A nanobody against a Cytophagales MmcQ/YjbR family DNA-binding protein

The target was an MmcQ/YjbR family DNA-binding protein from Cytophagales.

Target sequence: MTNNQFAELVLSFEGVIEHAHFDRRAFKVDKKRIFTTLQESSQTANVRLSIEEQKIFCDYGPSIFPIPNKWGDQGWTTLDLAHLEKHLVLEILTSGYQLVFQK

Starting nanobody, numbered sequentially along the chain: QVQLQESGGGLVQPGGSLRLSCTASESMDGIFYVGWYRQISGKERELVARIILDSGRTDYSDSVKGRFTITRDNTKNTVYLQMNSLKRGDTAVYYCNALGWVDGKYRNIWGQGTQVTVSS

The two are predicted to dock like this:
């Protein structure tokens, strides 16, 4: 999956807007927290997941893994986009998107 | 617009069974994903089970594996959660959720929730 395909996919979710960053592209639902970022230089994305869903997706393979620090312990998960198909990235983004609306 | 209606919640003894239903108000065409989530009092909402409608793939949380089964009936626009061997720790409000393609966007759709209480 390319950087442009990822960004287009994220922006296809209702209410998602982009915040420009110097070294990253950040995406959030308006008036909610950032739930995913894109680092184009490495072709990686970070997505915040619940701990349960992080575990599910990380079991799919080595291209999905927790950030190796406290952010990973809180559900932040790295996607190696070059080795992931759109359909799986859509599943992961759906999970992160739903978490934003958690009561 | 698509709406979701849960049913089948109630009071049950430990070791008992319930079947939850999630019925869509319209065809499930354009729905990518259906999931059951639960909220245990004082905790964050958590995934219980999900089904990806185009592939039929299902996933379960570790806490319900082997006890709960998610299935779908396209002829009734309905997804079921069969809950067997219920435990007191399964007491929660259960929410049906869908993600569907509407007007060029993925839209998140939630039911109102149904209470499941496991108590003697």
């Amino acid at each position: 999956m390319t950087n442009n395909q990822f960004a287009e996919l994220v922006l296809s979710f209702e209410g998602v807007i982009e915040h420009a960053h110097f070294d990253r592209r950040a995406f959030k639902v308006d008036k909610k927290r950032i739930f995913t970022t894109l680092q184009e230089s490495s072709q990686t994305a970070n997505v915040r997941l619940s701990i349960e869903e992080q575990k599910i997706f990380c079991d799919y393979g080595p291209s999905i893994f927790p950030i190796p620090n406290k952010w990973g312990d809180q559900g932040w998960t790295t996607l190696d986009l070059a080795h992931l198909e759109k359909h799986l990235v859509l599943e992961i983004l759906t999970s992160g998107y739903q978490l934003v609306f958690q009561k | 617009q698509v709406q979701l209606q849960e049913s089948g919640g109630g009071l049950v003894q430990p070791g008992g069974s319930l079947r939850l239903s999630c019925t869509a108000s319209e065809s499930m065409d354009g729905i990518f994903y259906v999931g059951w989530y639960r909220q245990i009092s004082g905790k964050e909402r958590e995934l219980v089970a999900r089904i990806i409608l185009d592939s039929g793939r299902t996933d379960y949380s570790d806490s319900v594996k082997g006890r709960f089964t998610i299935t779908r009936d396209n002829t009734k626009n309905t997804v079921y959660l069969q809950m067997n061997s219920l435990k007191r720790g399964d007491t929660a409000v259960y929410y049906c959720n869908a993600l569907g393609w509407v007007d060029g966007k993925y839209r998140n759709i939630w039911g109102q929730g149904t209470q499941v209480t496991v108590s003697s």

All structures and binding effects described here came from computational prediction, not from laboratory measurement.

Trial 1 combined Arg50→Ile and Arg57→Asn in CDR2 with Tyr106→Ile in CDR3. On the target, Arg50 had touched Phe57, Arg57 had contacted Tyr60 and formed a salt bridge with Glu91, and Tyr106 had lain against Ser12, Phe13 and Leu90. When modeled, the combination appeared to impair binding. Ile50 only grazed the target's Glu53, and Asn57 kept a hydrogen bond to Tyr60 but lost the salt bridge. Ile106 retained backbone hydrogen bonds to Ser12 and Glu14 but fell short of Leu90. Any of these losses could have mattered.

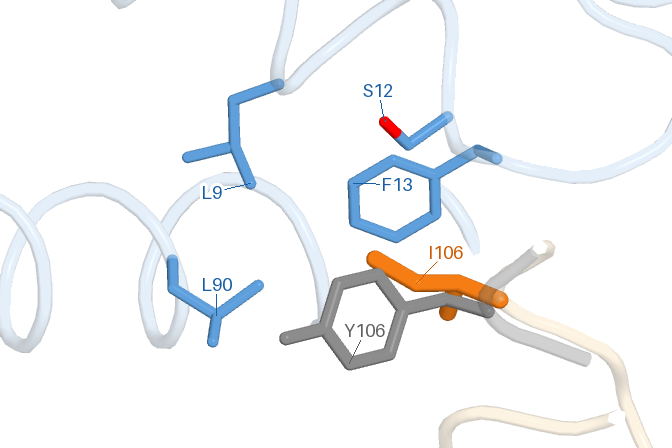
Tyr106→Ile, with the old side chain in gray, the new one in orange and the target's Leu9, Ser12, Phe13 and Leu90 in blue. The close-ups each come from a single predicted structure, whose polar contacts are dashed; some don't hold up in repeat predictions, and the text doesn't count them.

Trial 2 returned to the starting sequence, still the working design, for Arg50→Gln, Tyr106→Leu and Asn108→Arg. The first two residues had the contacts just described, while Asn108 in CDR3 had skimmed the target's Tyr97, Gln98 and Phe101. With these included, the binder was expected to underperform the working design by far. No reliable placement on the target emerged, so contacts could not explain the loss.

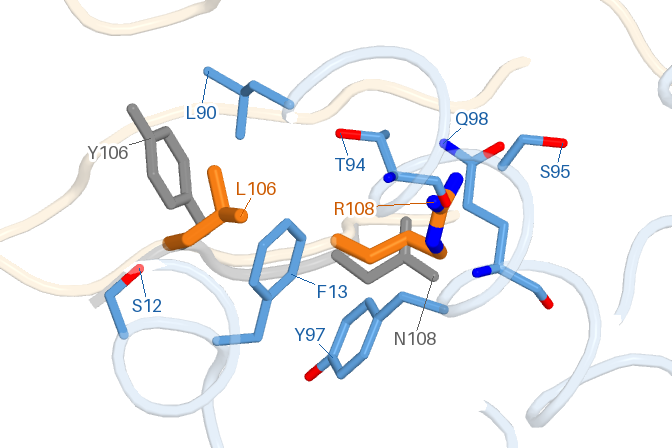
Tyr106→Leu and Asn108→Arg laid onto the earlier pose, near target residues including Phe13, Leu90, Tyr97 and Gln98.

Trial 3 paired Tyr33→Phe in CDR1 with Arg107→Gly in CDR3. Tyr33 had rested on the target's Thr94, and Arg107 had formed a salt bridge with its Glu14. With both in place, predicted binding fell far below that of the working design. The binder's position was again uncertain. Glycine would remove the charge pair and loosen the loop, but the missing tyrosine hydroxyl could also have contributed.

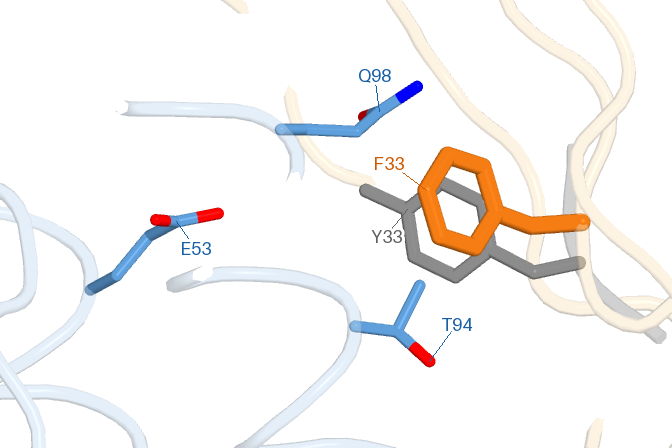
Tyr33→Phe near the target's Glu53, Thr94 and Gln98.

Trial 4 made Tyr33→Ser and, in CDR2, Asp59→Leu. Tyr33 had met the target's Thr94, and Asp59 its Ile56. Against the target, this variant was predicted to perform better, and it became the working design. Ser33 hardly reached Thr94, but Leu59 covered both Ile56 and Phe57, the latter no longer touched by the binder's Arg50. Replacing a charge beside these nonpolar helix residues was a plausible benefit, though neither mutation was tried alone.

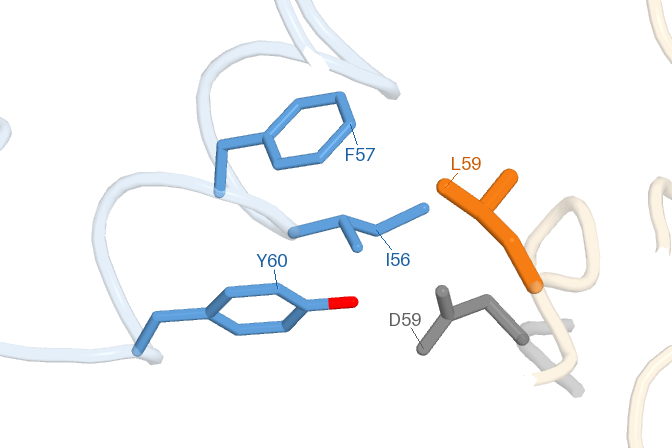
Asp59→Leu beside the target's Ile56, Phe57 and Tyr60.

Trial 5 introduced Leu59→Ile and Tyr106→His. Leu59 had covered the target's Ile56 and Phe57, and Tyr106 its Phe13 and Leu90. The modeled pair appeared to impair binding severely. Ile59 kept only Ile56, while His106 added a hydrogen bond to Ser12 but lost Leu90. The new polar contact apparently did not make up for the lost nonpolar ones.

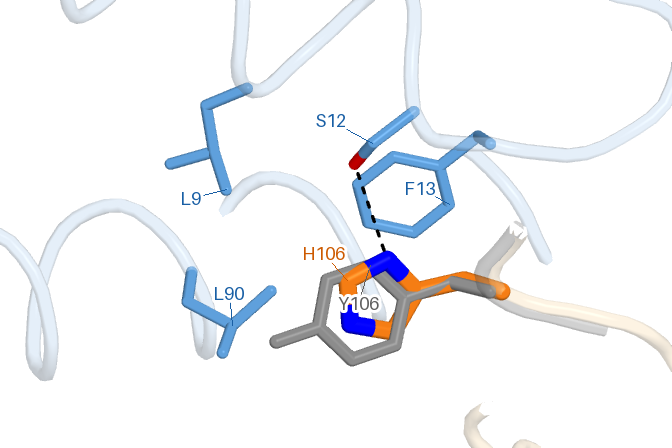
Tyr106→His among the target's Leu9, Ser12, Phe13 and Leu90.

Trial 6 tested Ser33→Asn, Asp54→Ser and Leu59→Asp. Ser33 had brushed the target's Thr94, Asp54 in CDR2 had hydrogen-bonded to His87, and Leu59 had spanned Ile56 and Phe57. Carrying these, the binder was expected to trail the working design badly. Asn33 made only glancing contacts, Ser54 made no lasting ones, and Asp59 lost Phe57. Giving up His87 and returning a charge to the nonpolar patch were both likely costs.

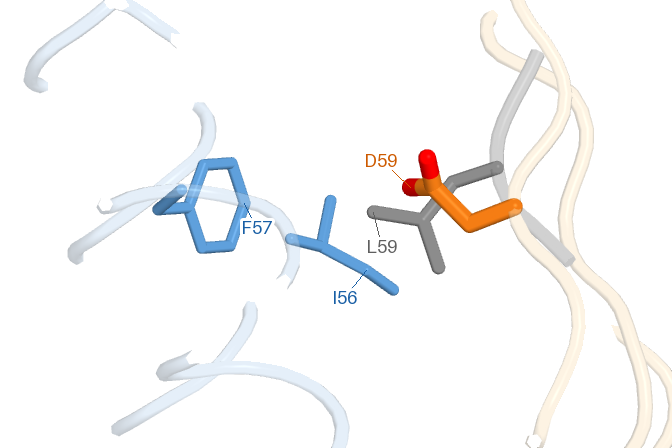
Leu59→Asp beside the target's Ile56 and Phe57.

Trial 7 made the single CDR3 mutation Leu99→Val. Leu99 had nestled against the target's Phe13, Thr94 and Tyr97. With valine in place, the binder underperformed the working design in the prediction. Val99 touched only Thr94, suggesting that it was too short to reach the aromatic rings.

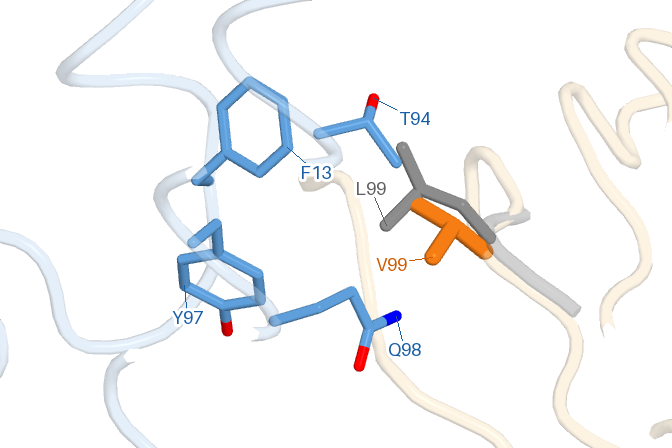
Leu99→Val near the target's Phe13, Thr94, Tyr97 and Gln98.

Trial 8 combined Asn97→His and Leu99→Ile in CDR3. Asn97 had hydrogen-bonded to the target's Gln98, and Leu99 had met Phe13, Thr94 and Tyr97. This variant was predicted to perform worse than the working design. His97 preserved the hydrogen bond, but Ile99, like valine, missed Phe13. Side chains that branch close to the backbone seemed to fit poorly here, although the histidine may have shared the blame.

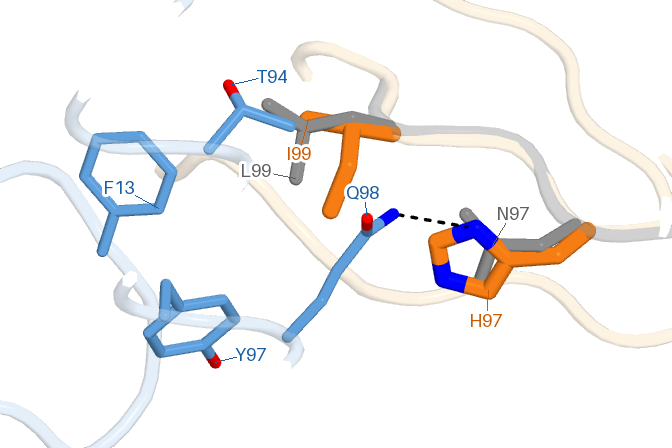
Leu99→Ile and Asn97→His facing the target's Phe13, Thr94, Tyr97 and Gln98.

Trial 9 made Lys105→Gly and Tyr106→Gly. Lys105 in CDR3 had touched the target's Ser12 and Glu14 and hydrogen-bonded to the Leu11 backbone, while Tyr106 had paired its backbone with Ser12 and Glu14 and reached Phe13 and Leu90. In the model, the glycines appeared to impair binding greatly. No dependable pose was found. Stripping both side chains probably removed packing and made this stretch too flexible to pair well.

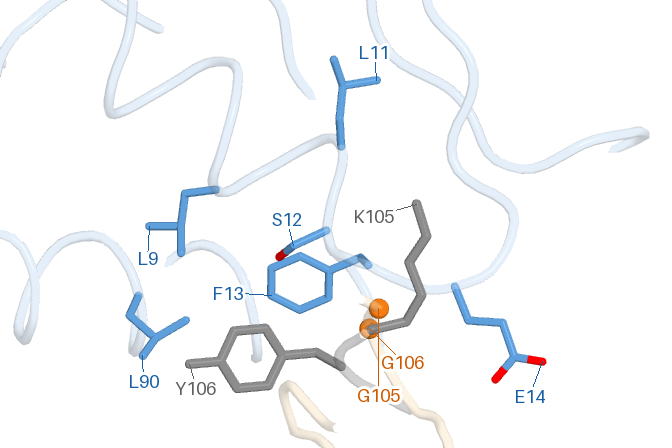
Lys105→Gly and Tyr106→Gly beside the target's Leu9, Leu11 through Glu14, and Leu90.

Trial 10 changed only Asn108→Leu. In the working design, Asn108 had touched the target's Tyr97 and hydrogen-bonded to Gln98. With leucine included, the binder was expected to outbind the working design, and it took over that role. Leu108 gave up the hydrogen bond but lay against Tyr97, Gln98 and Phe101. This aromatic stretch of helix evidently favored nonpolar coverage over a polar link.

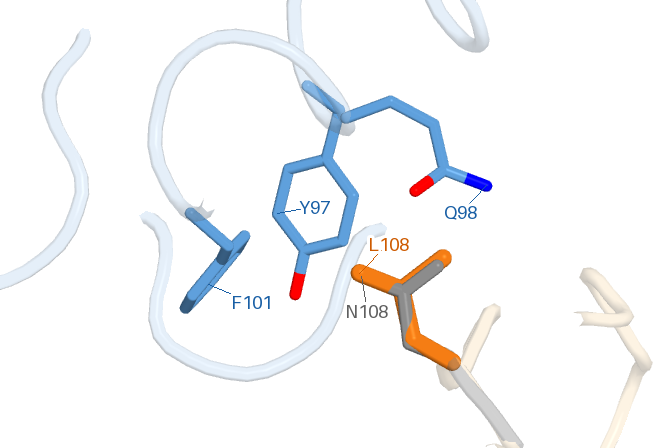
Asn108→Leu against the target's Tyr97, Gln98 and Phe101.

Trial 11 tested Arg57→Tyr, Gly104→Thr and Tyr106→Met. Arg57 had met the target's Tyr60 and Glu91, Gly104 in CDR3 had grazed Ser12, and Tyr106 had covered Ser12, Phe13 and Leu90. With these in place, the binder was predicted to fall far short of the working design. Tyr57 hydrogen-bonded to Tyr60 but could not replace the salt bridge, Thr104 added little, and Met106 kept its backbone pairing but packed only against Phe13. The missing Glu91 and Leu90 contacts echoed trial 1 and were the likeliest causes.

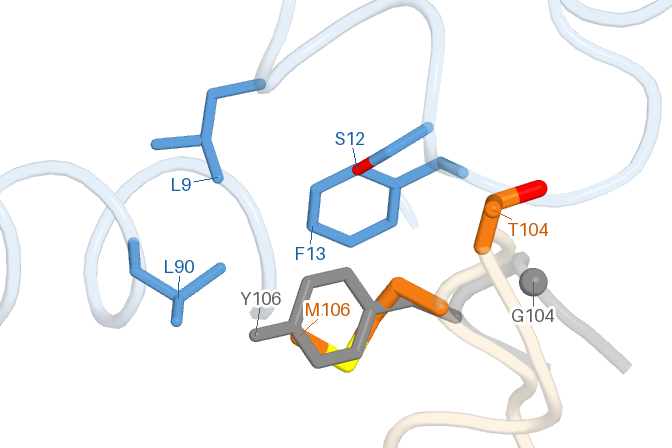
Tyr106→Met and Gly104→Thr near the target's Leu9, Ser12, Phe13 and Leu90.

Trial 12 paired Leu59→Met with Asn97→Ser. Leu59 had covered the target's Ile56 and Phe57, and Asn97 had hydrogen-bonded to Gln98. In the prediction, this variant performed on par with the working design, which was retained. Both replacements reproduced those contacts, probably because they preserved the nonpolar and polar character of their positions.

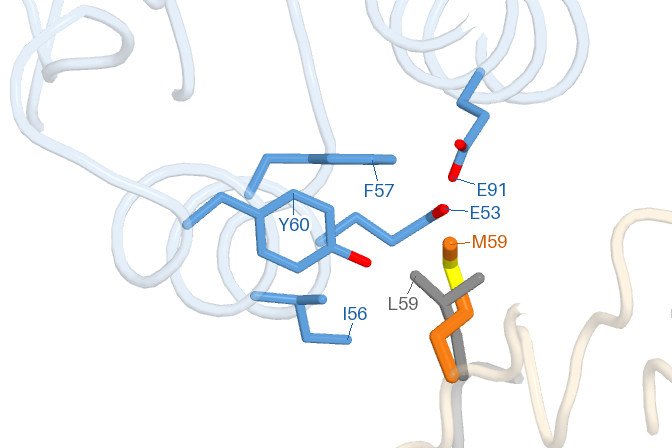
Leu59→Met near target residues including Ile56, Phe57 and Tyr60.

Trial 13 made Ile52→Lys and Leu59→Phe, both in CDR2. Ile52 had leaned on the target's Glu91, and Leu59 on Ile56 and Phe57. The modeled changes appeared to weaken binding sharply. Lys52 gained hydrogen bonds to Thr94 and the Glu91 backbone, and Phe59 kept leucine's partners. However, the binder's Phe32 lost His87 and Glu91, so the larger side chains may have disturbed the neighboring fit.

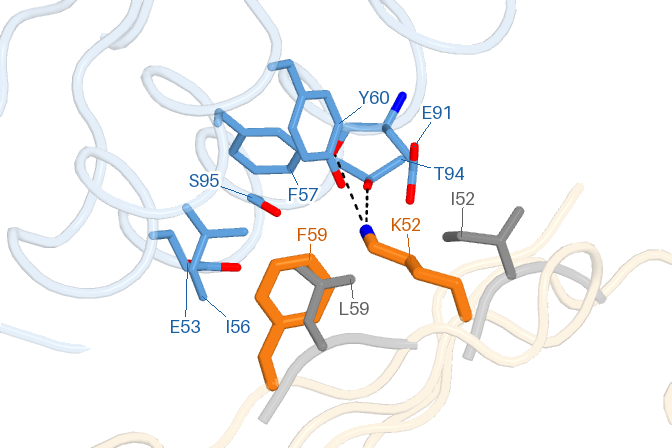
Ile52→Lys and Leu59→Phe near target residues including Ile56, Phe57, Glu91 and Thr94.

Trial 14 combined Arg57→Ile with Gly104→Arg. Arg57 had engaged the target's Tyr60 and Glu91, while Gly104 had scarcely met Ser12. With both included, the binder was expected to lag far behind the working design. Ile57 only brushed Tyr60 and His87, Arg104 gained nothing, and the binder's Asp54 let go of His87. Losing the salt bridge and that nearby contact offered the simplest explanation.

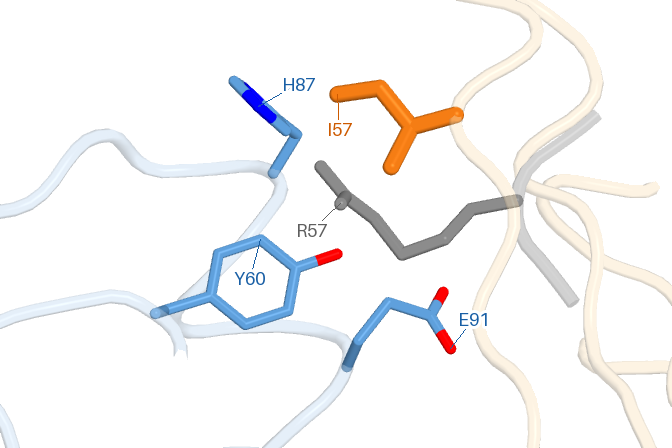
Arg57→Ile near the target's Tyr60, His87 and Glu91.

Trial 15 tested Arg50→Tyr alone. Arg50 had by then formed a salt bridge with the target's Glu53. With tyrosine in place, predicted binding was weaker than that of the working design. Tyr50 only skimmed Glu53, Phe57 and Glu91. Alongside the binder's Ser33 and Leu59, it seemed to surrender a charge pair without finding a firm substitute.

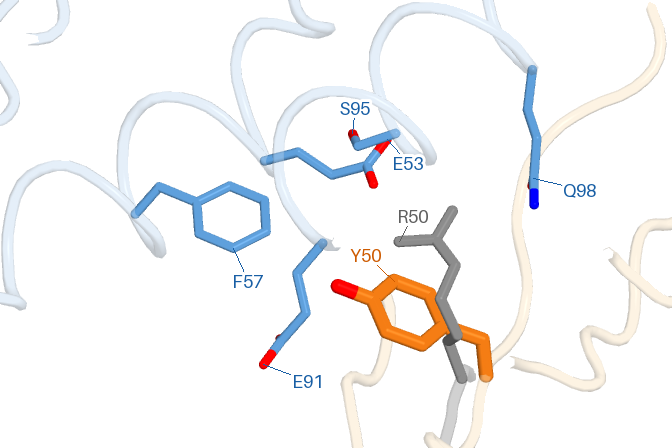
Arg50→Tyr near target residues including Glu53, Phe57 and Glu91.

Trial 16 introduced Ser55→Pro in CDR2 and Lys105→Gln. Ser55 had grazed the target's His87, and Lys105 had contacted Leu11, Ser12 and Glu14. This variant was predicted to perform about as well as the working design and was not carried forward. Pro55 remained peripheral, Gln105 kept only Glu14, and the binder's Asp54 now bonded to His87 through the backbone. The lysine's other contacts appeared dispensable, at least in this pairing.

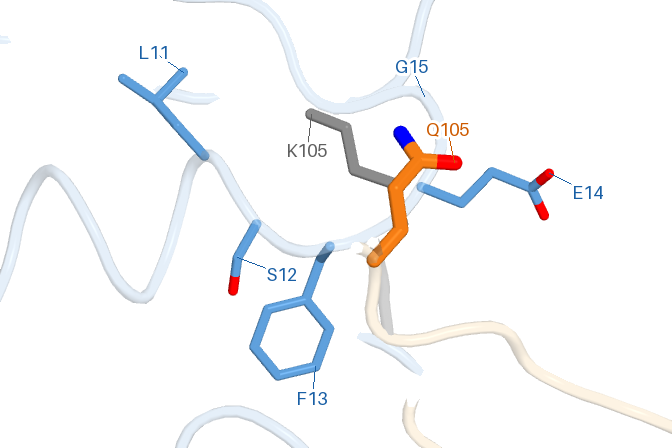
Lys105→Gln beside the target's Leu11 through Gly15.

Trial 17 combined Ser33→Tyr, Arg50→Tyr and Leu59→Val. Ser33 had brushed the target's Thr94, Arg50 had paired with Glu53, and Leu59 had covered Ile56 and Phe57. When modeled, the set appeared to enhance binding, and it became the working design. Tyr33 regained firm contact with Thr94, Val59 kept only Ile56, and Tyr50 now lay against Glu91 and hydrogen-bonded to it. Given trial 15, Tyr50 seemed to depend on its neighbors. The smaller valine may have made room, or Tyr33 may have supported the ring.

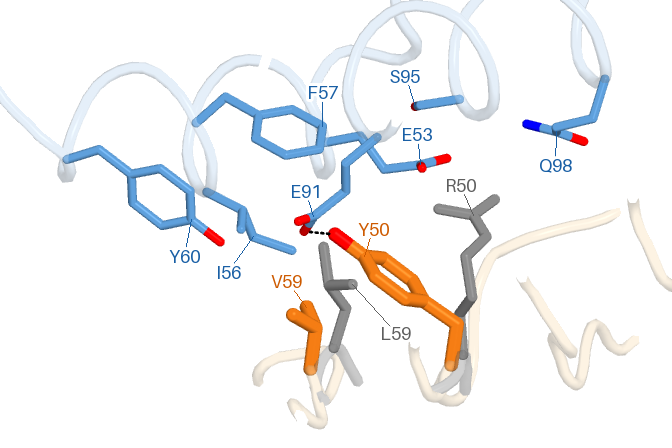
Arg50→Tyr and Leu59→Val near target residues including Glu53, Ile56, Phe57 and Glu91.

Trial 18 made Tyr33→Ser, Val102→Ser and Leu108→Asn. Tyr33 had rested on the target's Thr94, Val102 in CDR3 had made no stable contact, and Leu108 had covered Tyr97, Gln98 and Phe101. Carrying these, the binder was expected to underperform the working design by a wide margin. Ser33 drew back from Thr94, Ser102 stayed unengaged, and Asn108 lost Phe101. Hydrogen bonds to Gln98 returned but apparently could not replace the packing, consistent with trial 10.

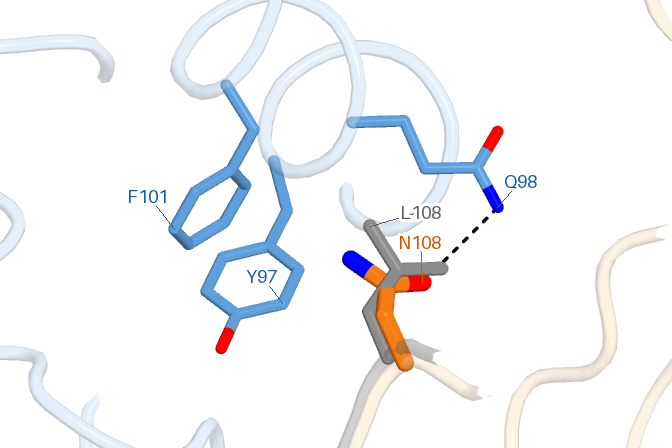
Leu108→Asn against the target's Tyr97, Gln98 and Phe101.

Trial 19 paired Phe32→His in CDR1 with Val59→Asp. Phe32 had lain across the target's His87, Leu90 and Glu91, and Val59 against Ile56. With both in place, the binder was predicted to bind far more weakly than the working design. His32 kept only Leu90, while Asp59 still touched Ile56. The binder's Tyr50 lost Glu91, and its Asp54 lost the hydrogen bond to His87. Making both positions more polar probably unsettled this region.

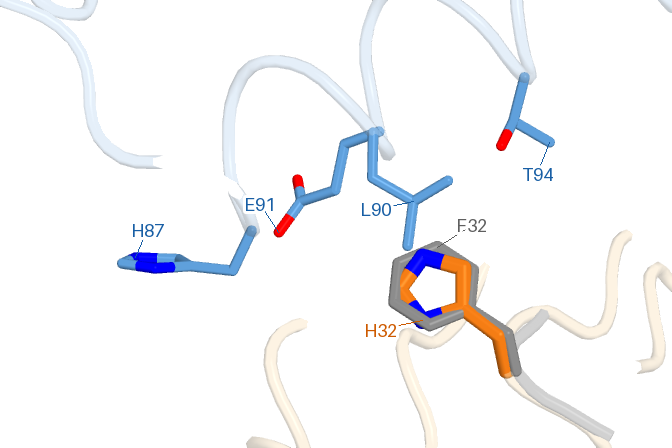
Phe32→His near the target's His87, Leu90, Glu91 and Thr94.

The best design overall came from trial 17 and differed from the start by Arg50→Tyr, Asp59→Val and Asn108→Leu. It was predicted to bind far better than the starting nanobody, with a confidently modeled interface.

Final sequence: QVQLQESGGGLVQPGGSLRLSCTASESMDGIFYVGWYRQISGKERELVAYIILDSGRTVYSDSVKGRFTITRDNTKNTVYLQMNSLKRGDTAVYYCNALGWVDGKYRLIWGQGTQVTVSS

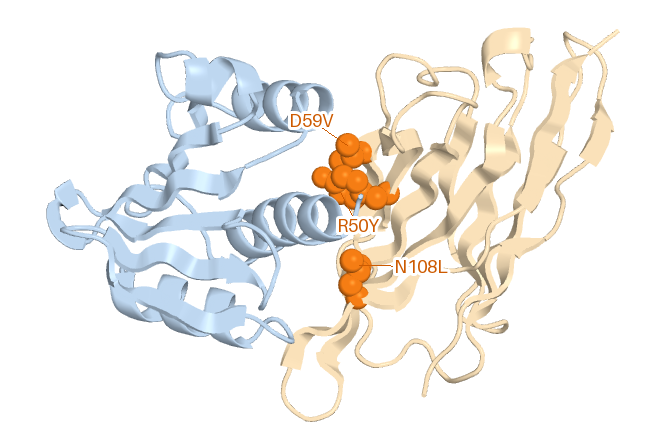
The final complex, with the target in pale blue, the binder in pale orange and side chains that differ from the start as orange spheres.

The predictions favored a binder that covered the target's exposed nonpolar residues while keeping selected polar anchors. The clearest evidence, from single mutations, supported leucine at binder position 99, reaching toward the target's Phe13, Thr94 and Tyr97, and leucine at 108, against Tyr97, Gln98 and Phe101. Position 59 suited an aliphatic side chain against the target's Ile56. Tyrosine at 50 engaged Glu91 in the company of Tyr33 and Val59, but was unfavorable when introduced alone.

Combined mutations gave less direct support for keeping the binder's Phe32 over the target's His87 and Leu90, Ile52 against Glu91, Asp54 bonded to His87, and Arg57 and Arg107 paired with Glu91 and Glu14, respectively. They also favored Tyr106, which joined backbone pairing along the target's Ser12 and Glu14 with a ring that reached Leu90. Binder positions 55, 97 and 105 tolerated some change. The predictions argued against valine or isoleucine at 99, aspartate at 59, glycines at 105 through 107, and trading nonpolar packing for extra hydrogen bonds.